Designing a nanobody against a Txe/YoeB family toxin

The target is a bacterial Txe/YoeB family addiction module toxin: MEVAFTDDAKVDLNYWKDHNNPKIKERISQLILSIRQHPFKGIGKPEPLKHNLSGMWSRRIDSGNRLVYEVSKERITIHGLRGHYKKR

The starting binder is a 119-residue nanobody: QVQLVESGGGLVQAGGSLRLSCAASGYTGTLLGMGWYRQAPGKERELVAGINLESGSPYYADSVKGRFTISRDNAKNTVYLQMNSLKPEDTAVYYCAALFLREFGKLYWGQGTQVTVSS

Predicted starting complex, target first:
């Protein structure tokens, strides 16, 4: 299954590169591998965003950061790799 | 700043049709999806239809499948809900909702538009 990164996700990747955080970079790699094997199961507590309003999912990078993605038949698209939602 | 402007509600006889629209504006972030929730008196607000604004992939609640169609414009900031074969059970306030990448823990809401289906 092919993996693509949106412009937002590329900005986030560059942020992590610029801040040289090897633990977060390794975690992101592990999450992407997990998504490729089982898009809706695996590490990082996969959850659909807001009752499937957009068909998008998240995985936990750490307490402050989430990976946001969507799945089509042939492609996984990563939308974001930084930040998380705030409490209501 | 974020504004969701709904239109198209009204009174219609059972079996009739309505078309709702909702335009999103005043945002700078990435809009992931939009859709429609509805709330009947004394009931909880429920998701009726949603659409992924990047792919165009729709979602429908079981109660409206085959009768309602959600779509988006080319600019991906306006969504439409074509509501056919309306039933009295569809009577509700319909709310446009939007989901943003950097704030995916919350939804932004429109003011709501009344849909009333008479028998």
């Amino acid at each position: 299954m092919e993996v693509a990164f949106t412009d937002d996700a590329k900005v986030d990747l560059n942020y992590w590169k610029d801040h040289n955080n090897p633990k977060i970079k390794e975690r992101i790699s592990q999450l992407i591998l997990s998504i490729r094997q089982h898009p809706f199961k695996g590490i990082g507590k996969p959850e659909p965003l807001k009752h499937n309003l957009s068909g998008m999912w998240s995985r936990r990078i750490d307490s402050g950061n989430r990976l946001v993605y969507e799945v089509s038949k042939e492609r996984i698209t990563i939308h974001g790799l930084r930040g998380h939602y705030k409490k209501r | 700043q974020v504004q969701l402007v709904e239109s198209g509600g009204g009174l219609v006889q059972a079996g009739g049709s309505l078309r709702l629209s909702c335009a999103a504006s005043g945002y700078t972030g990435t809009l992931l999806g939009m859709g429609w929730y509805r709330q009947a008196p004394g009931k909880e607000r429920e998701l009726v239809a949603g659409i992924n604004l990047e792919s165009g992939s729709p979602y429908y609640a079981d109660s409206v499948k085959g009768r309602f169609t959600i779509s988006r414009d080319n600019a991906k900031n306006t969504v439409y809900l074509q509501m056919n074969s309306l039933k009295p059970e569809d009577t509700a306030v319909y709310y446009c909702a939007a989901l943003f990448l950097r704030e995916f823990g919350k939804l932004y809401w429109g003011q709501g538009t009344q849909v009333t289906v008479s028998s």

The site on the toxin spans helix residues Asp8 and Asp12, a strand surface including Met56, Val68, Glu70 and His79, and loops around Leu53 and Tyr85. Numbering is sequential along each chain and follows no antibody scheme. Every structure and outcome here is predicted, with no input from binding measurements. Each variant is made from the best design so far, the baseline, and compared with it.

We begin with T30L/L32W/L101V. In the binder's CDR1, Thr30 hydrogen-bonds to target Asp8 and Leu32 lies against target Met56; in CDR3, Leu101 contacts target Asp8, Val68 and His79. The variant ranks far lower and cannot be placed reliably on the toxin. A lost hydrogen bond, crowding by tryptophan or valine's shorter reach could each contribute.

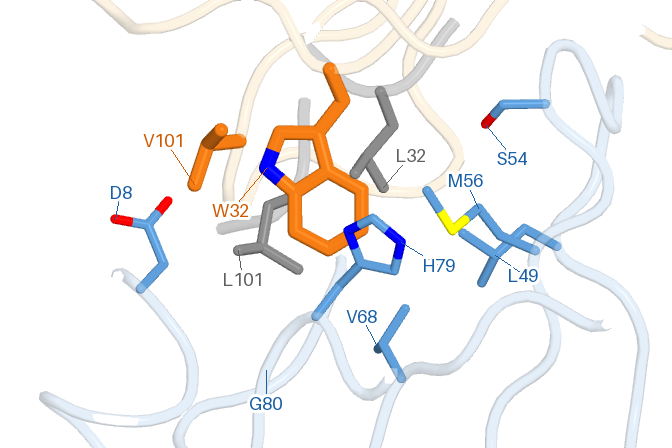
L32W and L101V near target Asp8, Met56, Val68 and His79, with old side chains gray, new ones orange and target residues blue. Throughout, dashed lines are the polar contacts of just the one model drawn; some don't hold up in repeat predictions, and the text doesn't count them.

T30E/F104L/L107V replaces Thr30 again, along with CDR3's Phe104, which meets target Leu49, Arg66, Val68 and Tyr85, and Leu107, which meets target Lys50. This is expected to be a much weaker binder, and no dependable complex emerges. Glutamate may repel target Asp8, and leucine may underfill the aromatic ring's place.

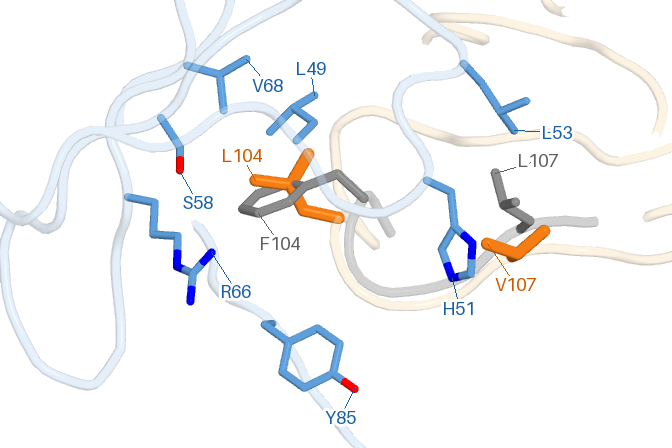
F104L and L107V near target Leu49, Arg66, Val68 and Tyr85.

In L32V/A97L/L99V, Leu32 changes together with two CDR3 residues: Ala97, which grazes target Leu53, and Leu99, which rests on target Leu49 and Lys50. The modelled interface deteriorates greatly, leaving its geometry uncertain. All the replacements are hydrophobic, so shape probably matters too.

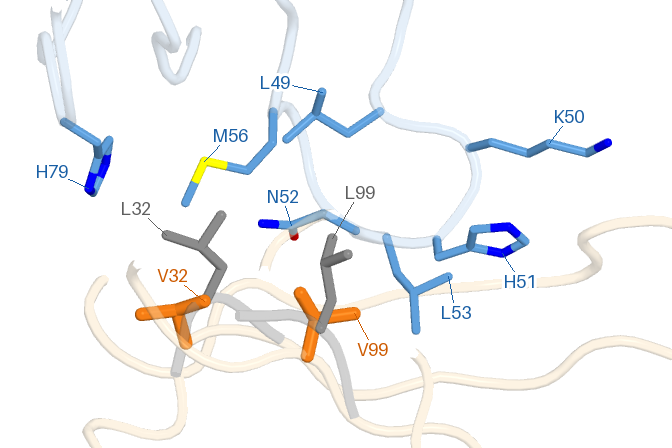
L32V and L99V near target Leu49, Lys50 and Met56.

L32V/E54L/R102D alters Leu32, CDR2's Glu54 beside target His79, and CDR3's Arg102, which makes a salt bridge with target Asp12 and a hydrogen bond to the target's Arg82 backbone. It ranks far lower, without a trustworthy binding position. Placing an acid opposite Asp12 is a plausible cause, though not an isolated one.

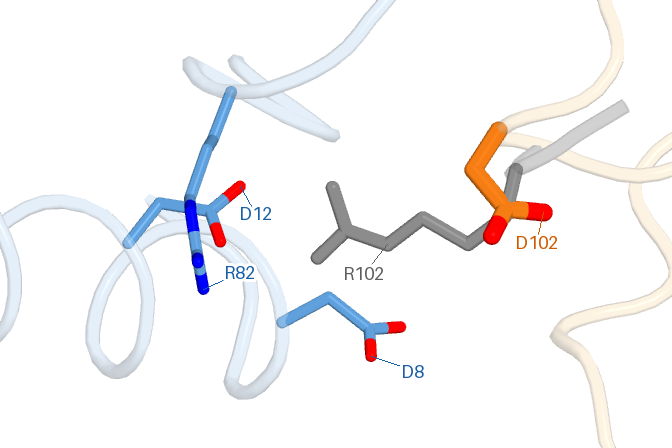
R102D laid onto the earlier design's pose, near target Asp8, Asp12 and Arg82.

G33L/L99Q/L101E replaces CDR1's Gly33, which skims target Leu53 and Ser54, and the contacting leucines 99 and 101. The combination is expected to hurt badly, and the binder's orientation is unresolved. Polar groups may suit the leucines' surroundings poorly, especially a glutamate near target Asp8.

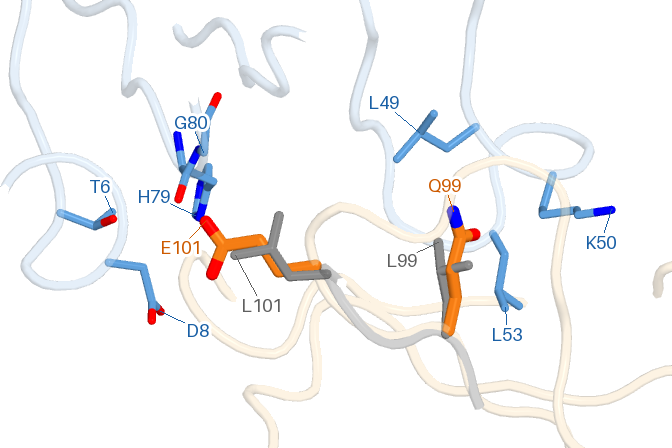
L101E and L99Q laid onto the earlier design's pose, near target Asp8, Leu49, Lys50 and His79.

G33A/N52S/F104Y revisits Gly33 and Phe104 and replaces the binder's Asn52, a CDR2 residue hydrogen-bonded to target Glu70 and the target's Ser54 backbone. The modelled interface improves, and this becomes the baseline. Ala33 settles against target Leu53, Ser52 keeps only the Glu70 bond, and Tyr104 exchanges target Arg66 for Lys86. Elsewhere, binder Leu32 reaches target His79, while binder Ile51 loses a backbone bond to target Leu53, among other shifts. The fit seems to readjust broadly, so no single replacement can take the credit.

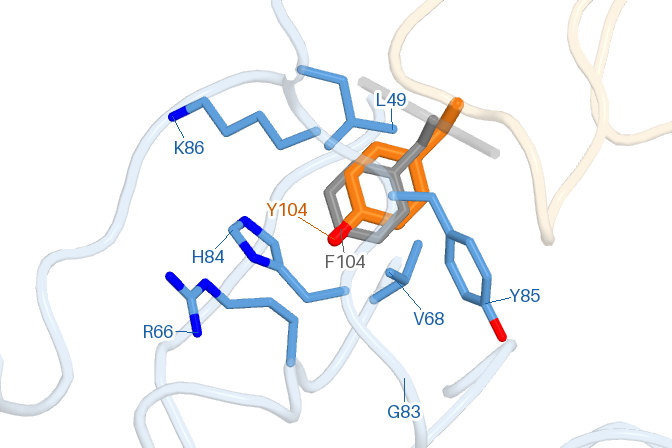
F104Y among target Leu49, Arg66, Val68, Tyr85 and Lys86.

I51H changes a CDR2 residue in marginal contact with target Leu53 and Ser54. It ranks far lower. The histidine only brushes Ser54, and the baseline's backbone hydrogen bond between binder Gly105 and target Tyr85 disappears. Isoleucine may support the nanobody's own structure, since the local contacts explain little.

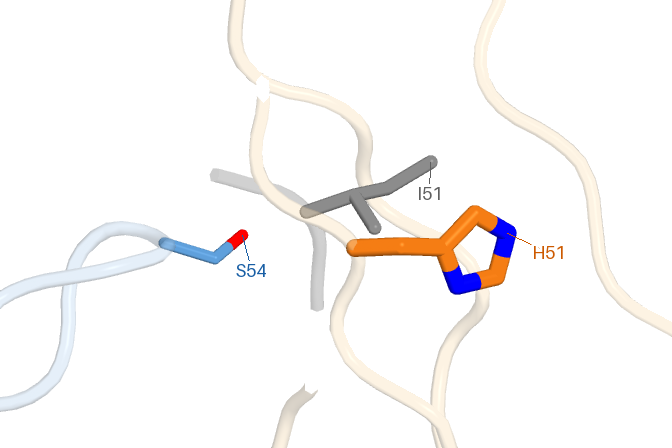
I51H beside target Ser54.

T30N replaces the threonine that both hydrogen-bonds to and leans on target Asp8. The modelled interaction gets weaker. Asparagine keeps both roles, but binder Leu32 leaves target Met56, and target Tyr85 loses its Gly105 bond and its packing with binder Arg102. The cost therefore appears indirect.

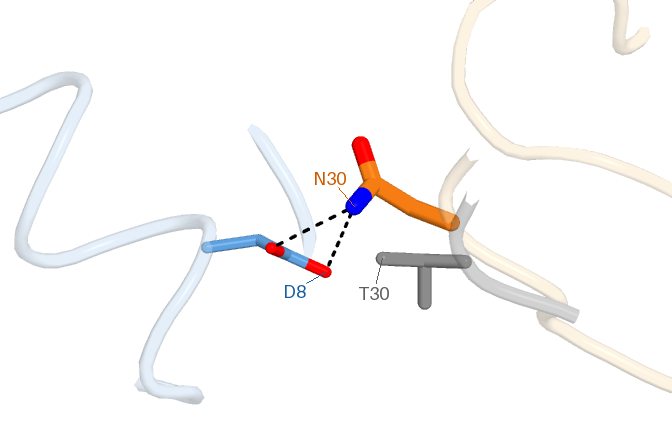
T30N beside target Asp8.

I51V/Y104T/G105E alters the peripheral Ile51, the Tyr104 ring set among target Leu49, Val68, Tyr85 and Lys86, and Gly105 with its backbone bond. A weaker binder is expected. Val51 stays peripheral, Thr104 retains only Leu49, and Glu105 touches Tyr85 without the bond. Losing the ring's broad surface is one likely contributor.

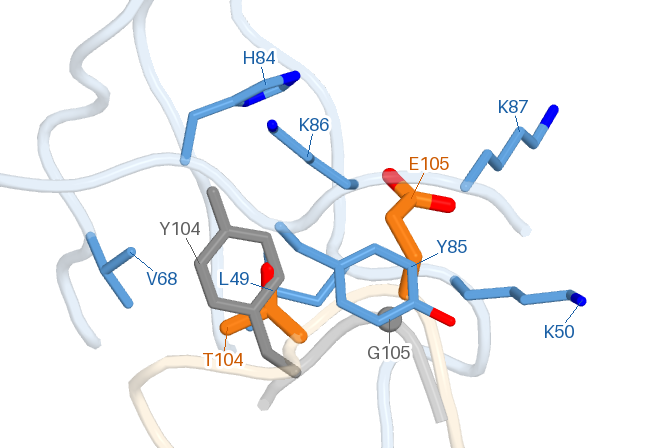
Y104T and G105E near target Leu49, Val68, Tyr85 and Lys86.

L32I/G50N/Y59L replaces Leu32, which spans target Met56 and His79, and CDR2's Gly50 and Tyr59, both just within reach of target Leu53. The modelled interface deteriorates sharply. Asn50 meets Leu53 and hydrogen-bonds to target Ser54, but Ile32 loses His79, Leu59 finds no lasting partner, and the Arg102 and Gly105 links to target Tyr85 go. The losses apparently outweigh the new bond.

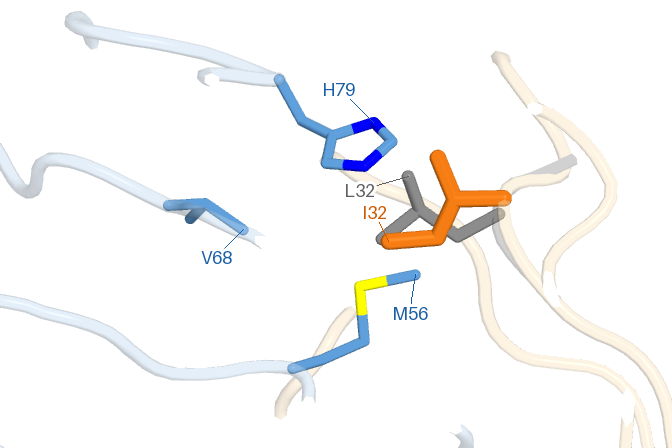
L32I near target Met56, Val68 and His79.

M34V/Y104Q/K106T changes Tyr104 along with CDR1's Met34 and CDR3's Lys106, which lightly touch target Leu53 and His51, respectively. This variant ranks far lower. Val34 and Thr106 remain marginal, Gln104 gives up target Val68 and Lys86, and the same Tyr85 links vanish. Ring loss may again contribute, though the other replacements could too.

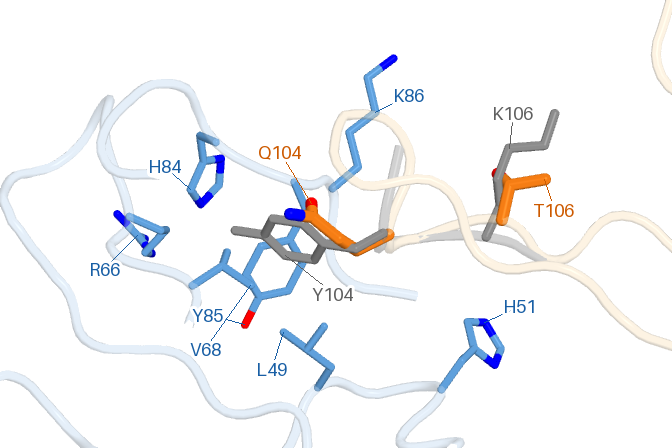
Y104Q and K106T near target Leu49, His51, Val68 and Tyr85.

K106N changes only that lysine at the edge of target His51. The modelled interaction gets much weaker. Asn106 now meets target Tyr85, while binder Leu101, Arg102 and Tyr104 lose their packing with target Asp8, Tyr85 and Leu49, respectively. This suggests that a residue with little direct contact can help position much of CDR3.

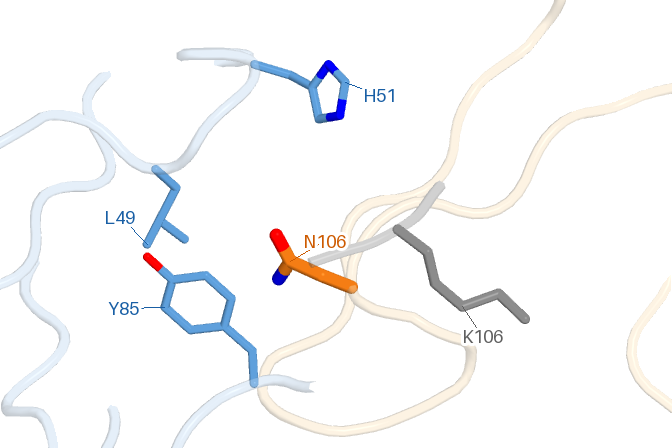
K106N near target Leu49, His51 and Tyr85.

Y104H swaps the ring lying against target Leu49, Val68, Tyr85 and Lys86. The replacement is expected to hurt. His104 misses Lys86, and the Arg102 and Gly105 links to Tyr85 are lost. A smaller, more polar ring probably fills this space less well.

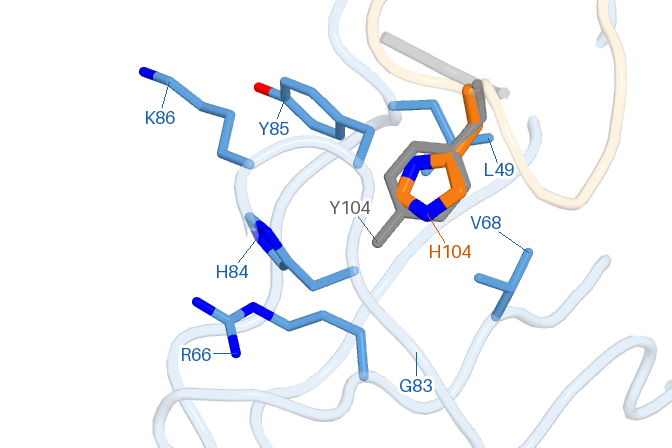
Y104H among target Leu49, Val68, Tyr85 and Lys86.

Y59K replaces the CDR2 tyrosine that scarcely reaches target Leu53. It ranks higher and becomes the baseline. Lys59 hydrogen-bonds to the backbone of target Asn52 and lies along target Asn52 and Ser54. Its long, flexible chain likely brings a donor to a backbone carbonyl that tyrosine does not engage.

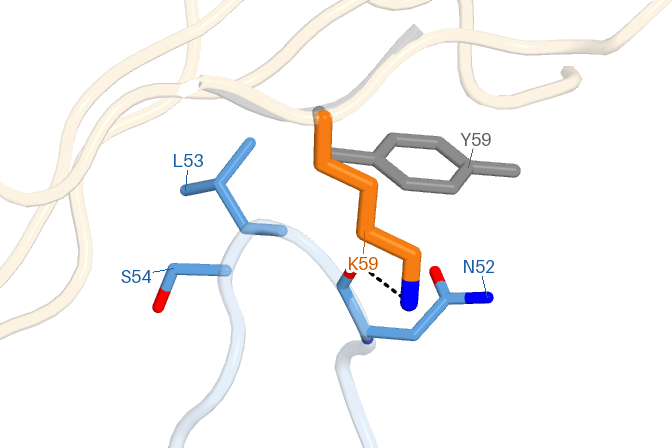
Y59K near target Asn52, Leu53 and Ser54.

G105H adds a side chain where the binder's backbone bonds to that of target Tyr85. The ranking is essentially unchanged, so glycine stays. His105 trades the bond for packing against Tyr85, and binder Tyr104 gains a hydrogen bond to target His84. These gains may offset lost contacts, including that of Arg102 with Tyr85, so losing the Tyr85 links is not always costly.

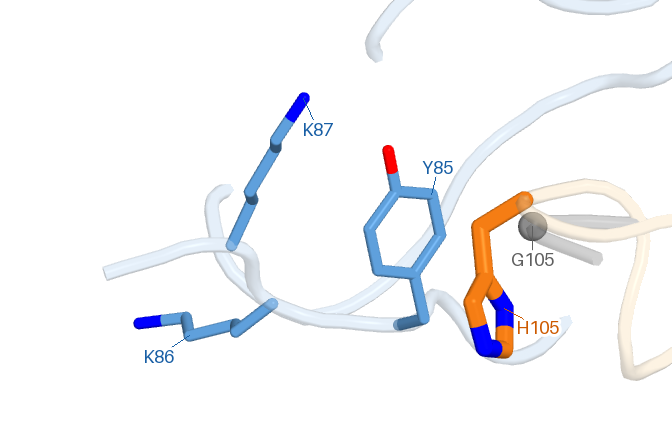
G105H near target Tyr85, Lys86 and Lys87.

K59R exchanges the lysine bonded to target Asn52 for another long, basic residue. Predicted binding is about the same, and the baseline keeps lysine. Arg59 preserves the contacts and adds target Gly55, suggesting that either donor serves.

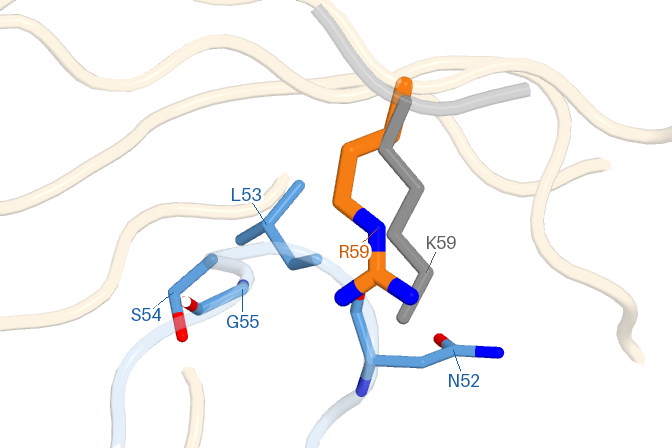
K59R near target Asn52, Ser54 and Gly55.

Y104H is now made with Lys59 present, again replacing the tyrosine against target Leu49, Val68, Tyr85 and Lys86. The modelled interface deteriorates. Histidine loses both Val68 and Lys86, and the neighbouring Tyr85 links go as well, which supports a need for the larger ring.

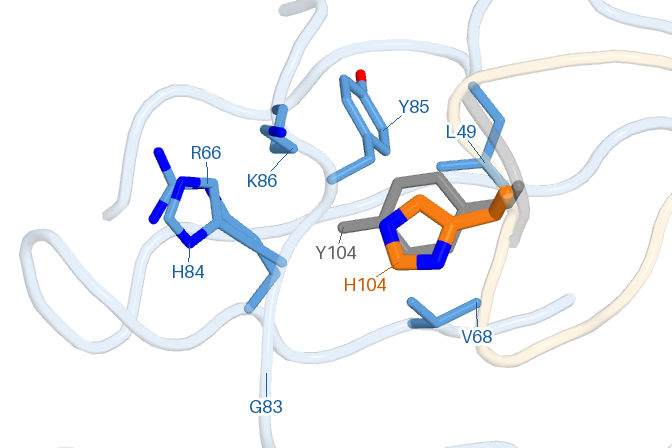
Y104H near target Leu49, Val68, Tyr85 and Lys86.

The best design overall carries G33A/N52S/Y59K/F104Y, ranks far higher than the start and has a confidently predicted interface: QVQLVESGGGLVQAGGSLRLSCAASGYTGTLLAMGWYRQAPGKERELVAGISLESGSPKYADSVKGRFTISRDNAKNTVYLQMNSLKPEDTAVYYCAALFLREYGKLYWGQGTQVTVSS

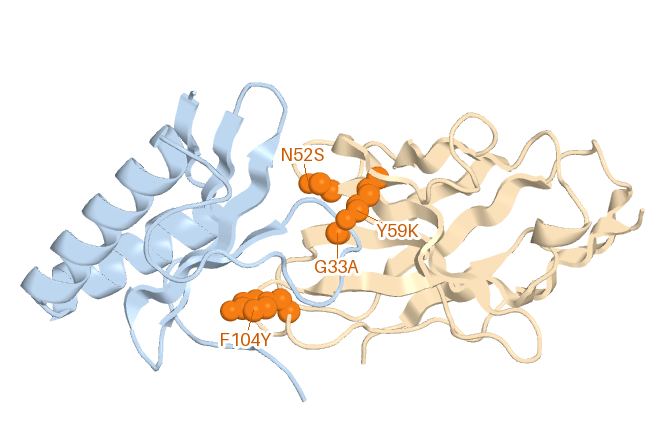
The whole final complex, with the target pale blue, the binder pale orange and side chains that differ from the start as orange spheres.

For this target, the predictions favor a large aromatic ring at binder position 104, where tyrosine covers target Leu49, Val68, Tyr85 and Lys86, and leucines at 32 and 101 over the target's strands. Around them, the preferred design supplies donors to the toxin's acids: Thr30 to Asp8, Arg102 to Asp12, and Ser52 and Ser55 to Glu70. The target loop from Asn52 to Ser54 is met by the binder's small Ala33, its framework Leu47 and a long, basic residue at 59, either lysine or arginine.

The predictions disfavor histidine at binder positions 51 and 104 and asparagine at 30 and 106; Ile51 and Lys106 are worth keeping despite their modest contact. Non-aromatic residues at 104 and acids facing target Asp8 or Asp12 also look best avoided, although that evidence comes only from combined replacements.